# Fitting a nanobody to the UBX domain of p47

How does a binder grip a surface made largely of side chains that are comfortable in water? This site on the UBX domain of human NSFL1 cofactor p47 mixes arginines, glutamines and asparagines with hydrophobic residues. A binder has to cover the greasy parts while offering new partners to the polar groups it buries.

The target sequence: ESEPTTNIQIRLADGGRLVQKFNHSHRISDIRLFIVDARPAMAATSFILMTTFPNKELADESQTLKEANLLNAVIVQR

The starting nanobody: EVQLVESGGGVVQPGGSLRLSCAASGFTISPQFMYWYRQAAGIERELIARIFSDGDTRYVDSVKGRFTISRDNSENTMYLQMNSLRAEDTGLYYCAADVLNPGGTELDQYWGQGTLVTVSS

Predicted structure:
């Protein structure tokens, strides 16, 4: 069985541009965990996640990707 | 060799329309995201529209309802239909693409050379 999925582009603070598949039911906090897995040094660094179109801070990281309207989104680490 | 080539720019009167094309060639993997940017003289290049490989589109507020981005994956071509053009739309229009690198997890970004759009009476 499979849940619906989406591809998310993640623009890292170091300039890297990653793409990763997530479930619609994954949460924004799962994107944060992915960033730390990809760049372990970021676990010690305070950063926020933002959208583009519009530029907006993702303050409630408990939301699912579907609830936050982040399907096929570009997420920026700042 | 990877190449993005814009075309379709020109001079048009206010209220007019233009359709820009961006032909992509040399890619081994179809781009995940494609974009249109524009740059007016003395201003930083501005992202105005994005299209994802599944057809999902996003626009900045200043062009919503007037511009439509689309792509034809079978011909590796992206389009920008620009309607109701205004003087402030004048600028050099670039296409860009994000493409998975050969390692498979990171995206590399590629740019075209630009096509000039001038809106004047």
């Amino acid at each position: 069985e499979s849940e619906p999925t989406t591809n998310i582009q993640i623009r890292l603070a170091d300039g890297g541009r990653l793409v990763q598949k997530f479930n619609h039911s994954h949460r924004i906090s799962d994107i944060r965990l992915f960033i730390v897995d990809a760049r372990p040094a970021m676990a010690a660094t305070s950063f926020i996640l933002m959208t583009t179109f519009p530029n907006k801070e993702l303050a409630d990281e408990s939301q699912t990707l579907k609830e936050a309207n982040l399907l096929n989104a570009v997420i920026v680490q700042r | 060799e990877v190449q993005l080539v814009e075309s379709g720019g020109g001079v048009v009167q206010p209220g007019g329309s233009l359709r820009l094309s961006c032909a992509a060639s040399g890619f081994t993997i179809s781009p995940q995201f494609m974009y249109w940017y524009r740059q007016a003289a003395g201003i930083e290049r501005e992202l105005i529209a994005r299209i994802f490989s599944d057809g999902d589109t996003r626009y900045v507020d200043s062009v919503k309802g007037r511009f439509t981005i689309s792509r034809d994956n079978s011909e590796n071509t992206m389009y920008l239909q620009m309607n109701s053009l205004r003087a402030e739309d004048t600028g050099l229009y670039y296409c860009a693409a994000d493409v998975l690198n050969p390692g498979g997890t990171e995206l590399d970004q590629y740019w075209g050379q630009g096509t000039l759009v001038t809106v004047s009476s």

Every structure and binding effect here is computed, and none is measured. Residues are numbered sequentially along each chain, not by an antibody scheme. Each variant is built on the best design so far, the template, and compared with it.

In the starting model, the binder's CDR1 loop meets target Gln9 and Arg11, while CDR2 faces target Phe53 and Asn72. CDR3 runs beside the target strand from Arg17 to Val19.

## The CDR2 and CDR3 flanks

Does the binder do better or worse with valine in place of Arg58 and tyrosine in place of Gln109? Worse: predicted binding drops. In the template, Arg58 rests against target Phe53 and hydrogen-bonds to the backbone of target Leu71, while Gln109 bonds to target Arg17. Valine's side chain cannot hydrogen-bond, which may matter, but the variant's placement is too uncertain to tell.

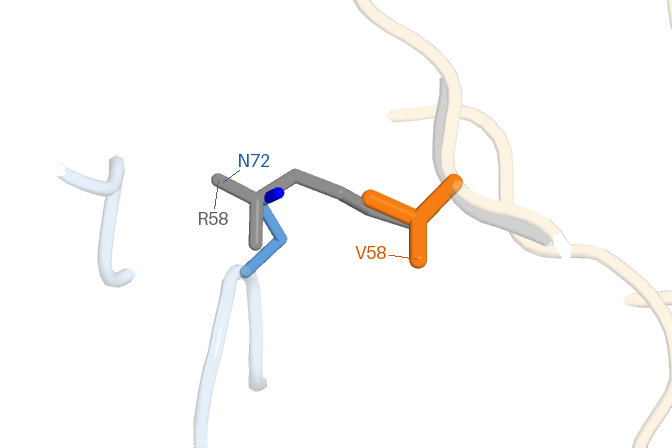
Valine in place of Arg58 near target Asn72, with the old binder laid onto the new pose, the old side chain gray, the new one orange and the target blue. Dashes in these pictures mark polar contacts in a single prediction; only those that persist from model to model count as bonds in the text.

How is binding affected by leucine in place of Arg58, valine in place of Leu100 and tyrosine in place of Glu106? It is predicted to become less favourable, and no reliable pose emerges. The substitutions remove Arg58's hydrogen-bonding group, shorten the side chain lying on target Val19 and take away the charge paired with target Arg39. Any of these could contribute.

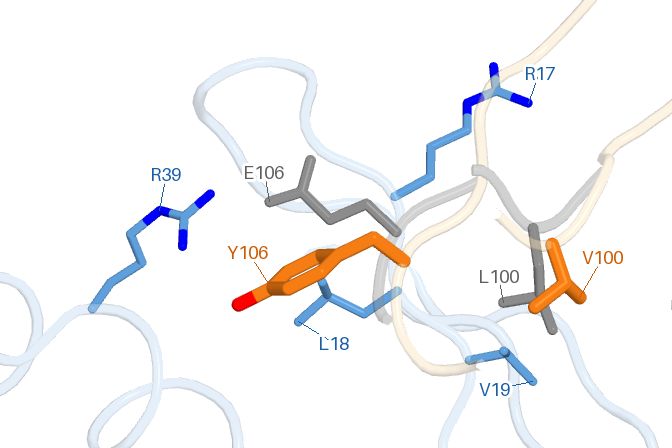
Tyrosine in place of Glu106 and valine in place of Leu100, with target Arg17, Leu18, Val19 and Arg39.

## CDR1 and the face of the sheet

Does it hurt to put tryptophan in place of Phe33, aspartate in place of Glu106 and histidine in place of Gln109? No, it helps predicted binding, and all three enter the template. Where Phe33 lies against target Gln9, tryptophan also covers target Asn7, Ile8, Val19 and Val74. Its ring NH, which phenylalanine lacks, allows a hydrogen bond to the backbone of target Asn72.

Binder His109 keeps the bond to target Arg17 and adds packing, whereas Asp106 gives up the salt bridge to target Arg39. Binder Arg50 and Arg58 lose their bonds to the target backbone. The broad ring plausibly outweighs these losses, though its effect is not isolated.

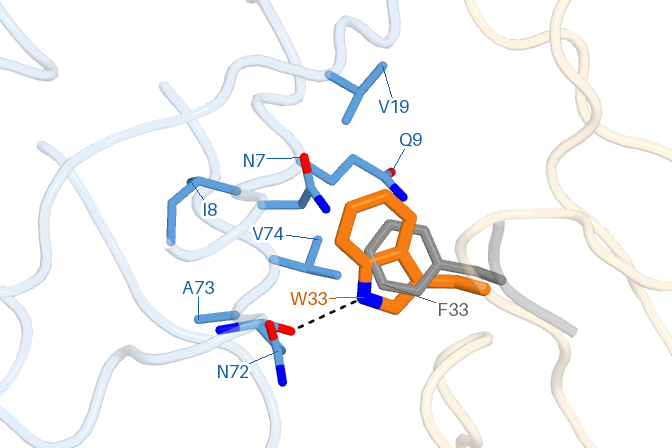
Tryptophan in place of Phe33, with target Asn7, Ile8, Gln9, Val19, Asn72 and Val74.

Is a variant with tryptophan in place of Gln32 and glutamine in place of Leu107 a stronger binder? No, it is predicted to bind about as well, so the template stays. Trp32 settles onto target Val19, which Gln32 only grazes. Gln107 keeps the backbone bond with target Arg17 but trades leucine's packing for a hydrogen bond to target Gln9, while binder Tyr35 loses its own bond to that residue. Gains and losses may cancel.

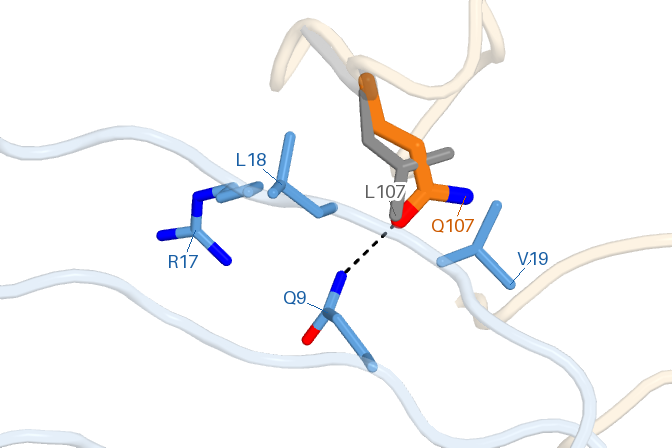
Glutamine in place of Leu107, with target Gln9, Arg17, Leu18 and Val19.

Is binding better or worse with phenylalanine in place of Tyr35 and histidine in place of Asp54? Far worse, by prediction. Tyr35 hydrogen-bonds to target Gln9 and Arg11 through the hydroxyl that phenylalanine lacks, and Asp54 bonds to target Asn72. Disrupting these polar pairings is a reasonable explanation, but the variant has no dependable pose in which to check it.

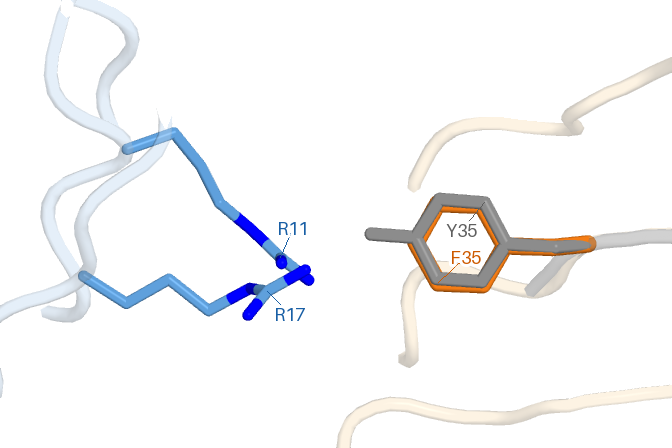
Phenylalanine in place of Tyr35 near target Arg11 and Arg17, with the old binder laid onto the new pose.

What happens to binding with phenylalanine in place of Ile29 and leucine in place of Gln32? Its computed favourability goes up, and both substitutions are kept. Leu32 makes a hydrophobic contact with target Val19, a better chemical match than glutamine offers. Position 29 has no lasting target contact before or after, so any effect there is probably indirect. Elsewhere, binder Asp56 gains a hydrogen bond to target Asn72, and binder Arg58 bonds to the backbone of target Asn69 and Leu71.

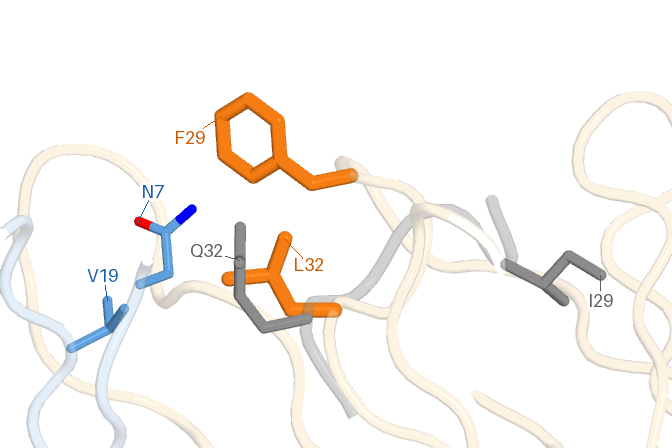
Leucine in place of Gln32 and phenylalanine in place of Ile29, with target Asn7 and Val19.

## CDR3 along the strand

Does tyrosine in place of Thr105 hurt? No, predicted binding is essentially unchanged, and threonine stays. Both residues hydrogen-bond to target Val19 backbone to backbone, which needs no particular side chain. The ring adds no contact, and binder Arg58 loses its bond to target Leu71 at no evident cost.

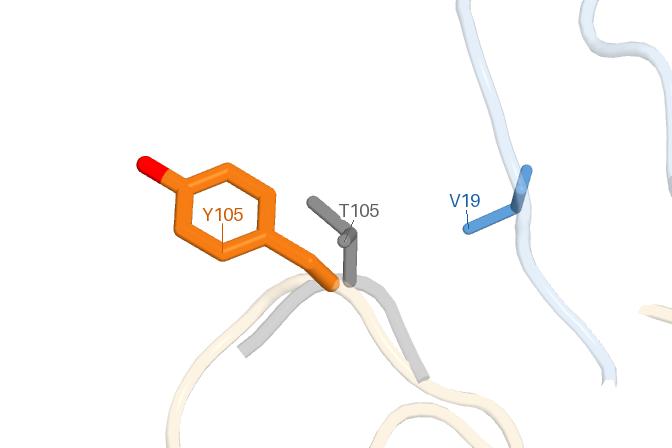
Tyrosine in place of Thr105, with target Val19.

Do isoleucine in place of Asn101 and arginine in place of Thr105 make a stronger binder? Yes, stronger in the prediction, and this becomes the template. Arg105 retains the backbone bond and lays its long side chain against target Val19 and Phe34, while binder Arg58 gains a bond to target Asn69. Neither residue at 101 holds a steady target contact, but isoleucine could contribute by shaping the loop.

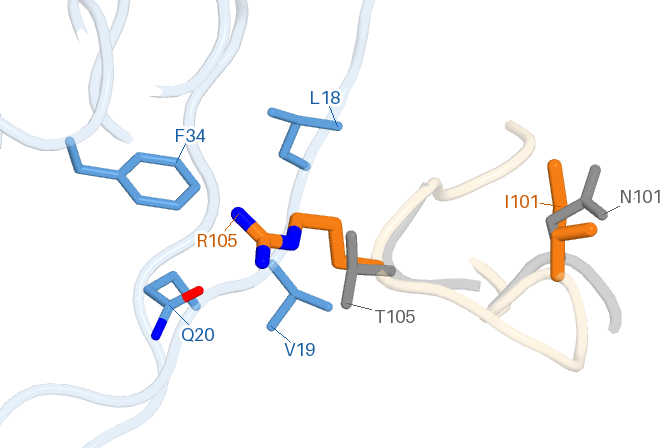
Arginine in place of Thr105 and isoleucine in place of Asn101, with target Leu18, Val19, Gln20 and Phe34.

## Around target Gln9

Does the binder fare better or worse with asparagine in place of Trp33 and tryptophan in place of Tyr35? Much worse: predicted binding falls sharply, and the binder cannot be placed with confidence. Asparagine is probably too small to cover Trp33's patch of sheet, while the bulkier ring at 35 lacks the hydroxyl that serves target Gln9 and Arg11.

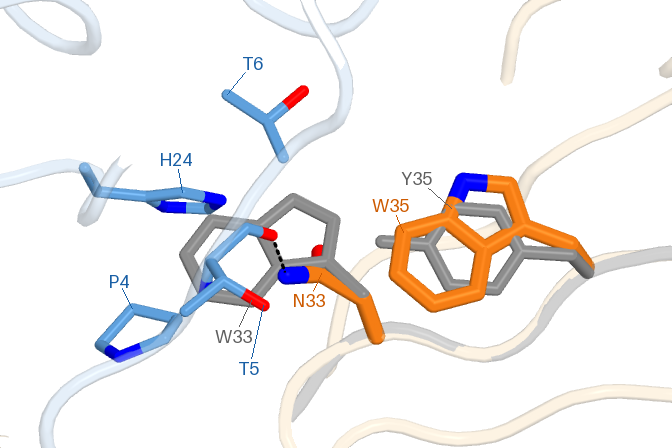
Asparagine in place of Trp33 and tryptophan in place of Tyr35 near target Pro4, Thr5, Thr6 and His24, with the old binder laid onto the new pose.

How does binding respond to serine in place of Trp33, threonine in place of Asp54 and glutamine in place of Leu107? Its computed favourability goes down steeply. Asp54 only brushes target Asn72 in this template, whereas Trp33 and Leu107 both cover target Gln9 and Val19. Losing that cover seems the likelier cause, though the new pose is too doubtful to interpret.

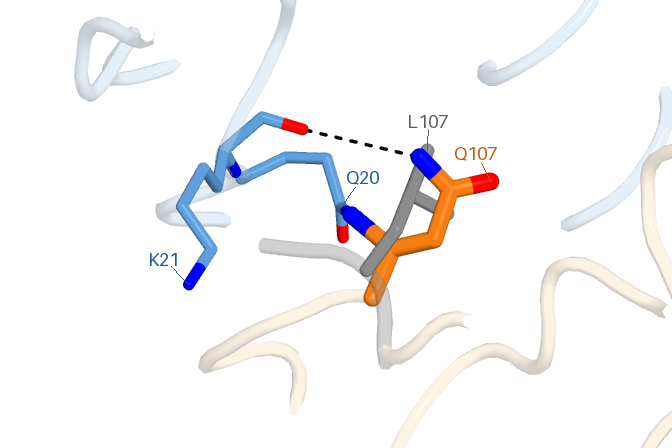
Glutamine in place of Leu107 near target Gln20 and Lys21, with the old binder laid onto the new pose.

## CDR2 and target Phe53

Is isoleucine in place of Tyr59 harmful? No, modelled binding is about the same, and the template stands. Either side chain only skims target Phe53. Other contacts shift with no net benefit: binder Arg50 gains a hydrogen bond to target Thr52, for example, while binder Arg58 loses its bond to target Leu71.

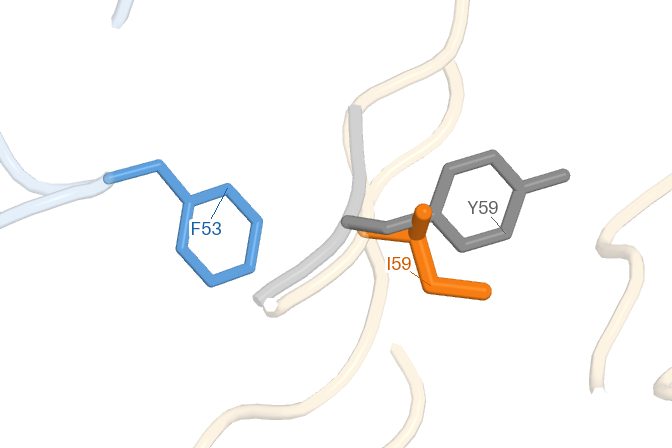
Isoleucine in place of Tyr59, with target Phe53.

Does glutamine in place of Arg50 strengthen binding? Yes, it is predicted to, and this lone substitution is carried forward. The contacts do not explain the gain, since both residues lean on target Phe53 and binder Arg58 loses a bond to target Asn69. Perhaps a neutral amide costs less to bury than a charge with no acidic partner on the target.

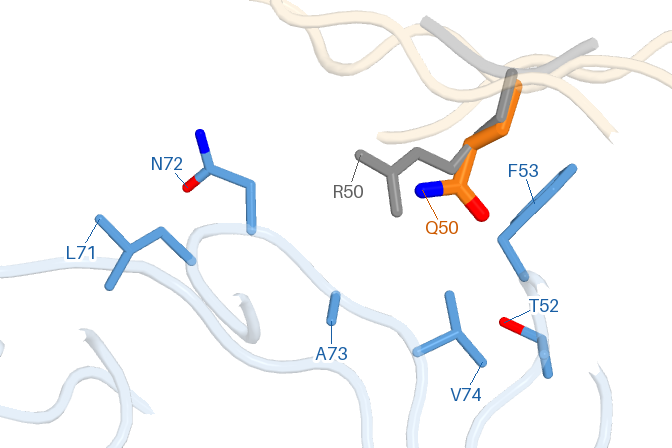
Glutamine in place of Arg50, with target Thr52, Phe53 and Leu71 through Val74.

Is it better or worse to restore arginine in place of Gln50, asparagine in place of Ile101 and glutamine in place of His109? Far worse for predicted binding, although all three positions keep the same contact pattern. Position 50 still meets target Phe53, 101 has no stable partner, and 109 still engages target Arg17. Undoing the gain at 50 presumably explains part of the drop, and its size suggests that Ile101 or His109 matters too.

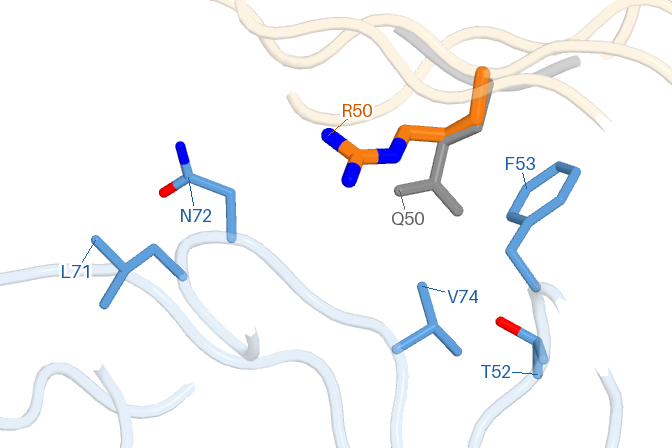
Arginine in place of Gln50, with target Thr52, Phe53, Leu71, Asn72 and Val74.

## Around target Arg17 and Val19

What do tryptophan in place of Tyr59 and glutamate in place of His109 do to binding? They make it less favourable in the model. Position 59 remains at the fringe of target Phe53. Glu109 replaces histidine's hydrogen bond to target Arg17 with a salt bridge, and binder Asp54 loses its bond to target Asn72. The new ion pair may not repay the cost of stripping water from a carboxylate.

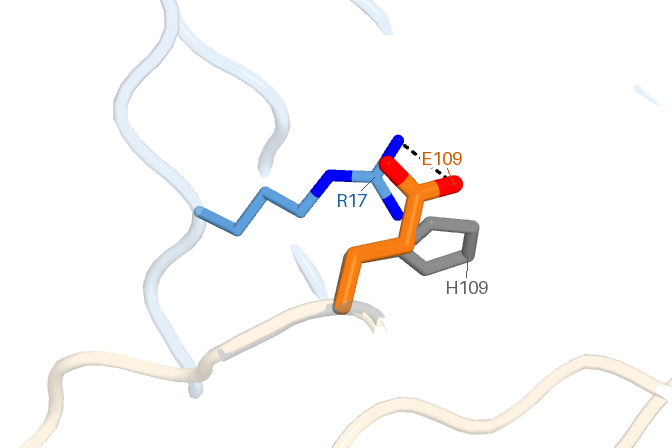
Glutamate in place of His109, with target Arg17.

Does binding suffer with phenylalanine in place of Tyr35, methionine in place of Leu107 and aspartate in place of His109? Yes, it is predicted to weaken. Phe35 touches target Val74 but forfeits the bonds to target Gln9 and Arg11, although binder Tyr37 picks up the latter. Met107 preserves leucine's contacts and adds target Leu18. Asp109 forms a salt bridge with target Arg17, and binder Asp54 again loses its bond. Both the missing hydroxyl and the added acid are plausible causes.

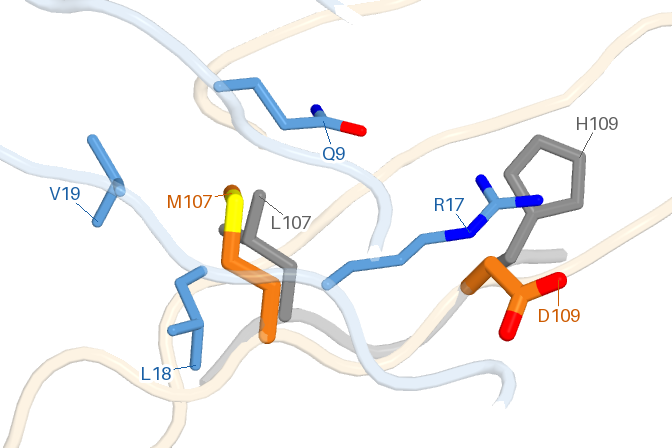
Methionine in place of Leu107 and aspartate in place of His109, with target Gln9, Arg17, Leu18 and Val19.

Is the binder stronger with serine in place of Gly103, isoleucine in place of Arg105 and glutamate in place of Asp106? No, it is expected to bind about as well, and none is adopted. Position 103 still has no steady contact. Ile105 keeps the backbone bond to target Val19 without arginine's packing, while Glu106 sits more firmly against target Leu18. Either these effects offset each other, or arginine matters little here.

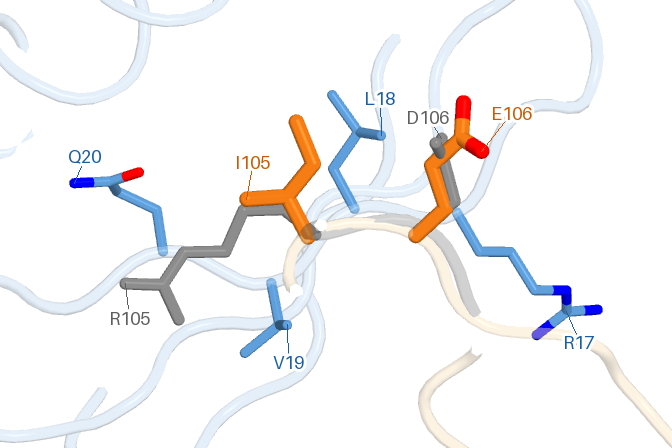
Isoleucine in place of Arg105 and glutamate in place of Asp106, with target Arg17 through Gln20.

Does binding improve or drop with phenylalanine in place of Trp33 and threonine in place of Arg105? It drops a long way in the prediction. Phe33 reaches only target Gln9 and Val74, losing the wider coverage and the bond to target Asn72. Thr105 retains just its backbone bond, and binder Asp98 loses a salt bridge to target Arg11. Since position 105 tolerates several side chains, the smaller ring at 33 is the likelier cause.

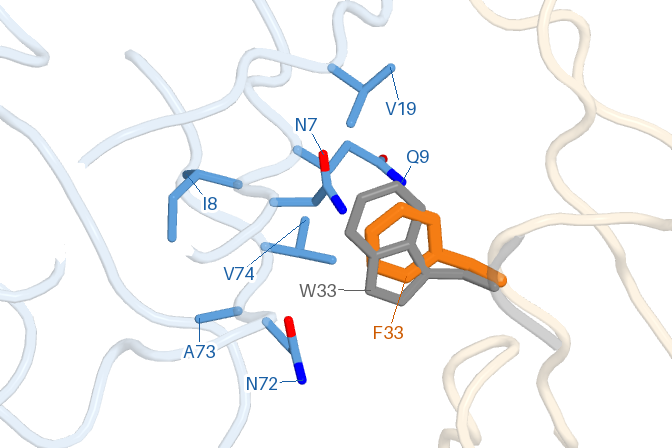
Phenylalanine in place of Trp33, with target Asn7, Ile8, Gln9, Val19, Asn72 and Val74.

## The whole interface

The best design is the template that gains Gln50, and it is predicted to bind far better than the starting nanobody. It also carries Phe29, Leu32, Trp33, Ile101, Arg105, Asp106 and His109.

Its sequence: EVQLVESGGGVVQPGGSLRLSCAASGFTFSPLWMYWYRQAAGIERELIAQIFSDGDTRYVDSVKGRFTISRDNSENTMYLQMNSLRAEDTGLYYCAADVLIPGGRDLDHYWGQGTLVTVSS

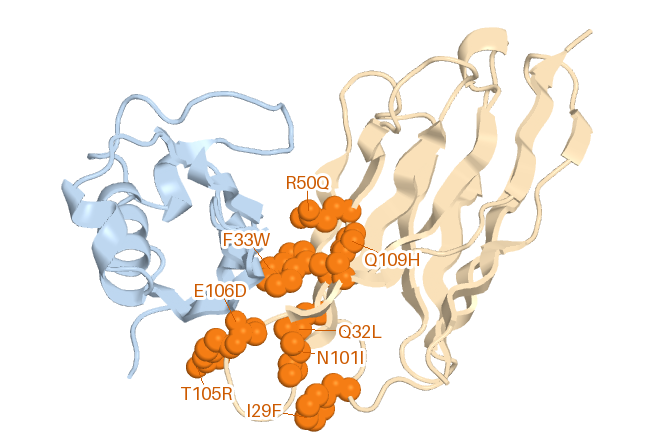
The final complex, with the target pale blue, the binder pale orange and the side chains that differ from the start as orange spheres.

At the centre, the predictions favor broad coverage that still satisfies the target's polar groups. That means tryptophan at binder position 33 to span the sheet, tyrosine at 35 to bond with target Gln9 and Arg11, and a hydrophobic residue such as leucine at 32 against target Val19. Binder Asp98, never varied, pairs with target Arg11 and Arg17.

On the flanks, they favor backbone pairing through binder positions 105 and 107, with a hydrophobic side chain at 107, some freedom at 105, and histidine at 109 beside target Arg17. Near target Phe53, they prefer neutral glutamine at 50 and retain arginine at 58, with binder Asp54 and Asp56 bonding to target Asn72.

The changes to avoid, by these predictions, are shrinking position 33, removing the hydroxyl at 35, restoring arginine at 50, making 58 aliphatic and putting an acid at 109, however attractive the salt bridge looks. Of these, only the preference at 50 rests on a single substitution, and the others are inferred from combined changes.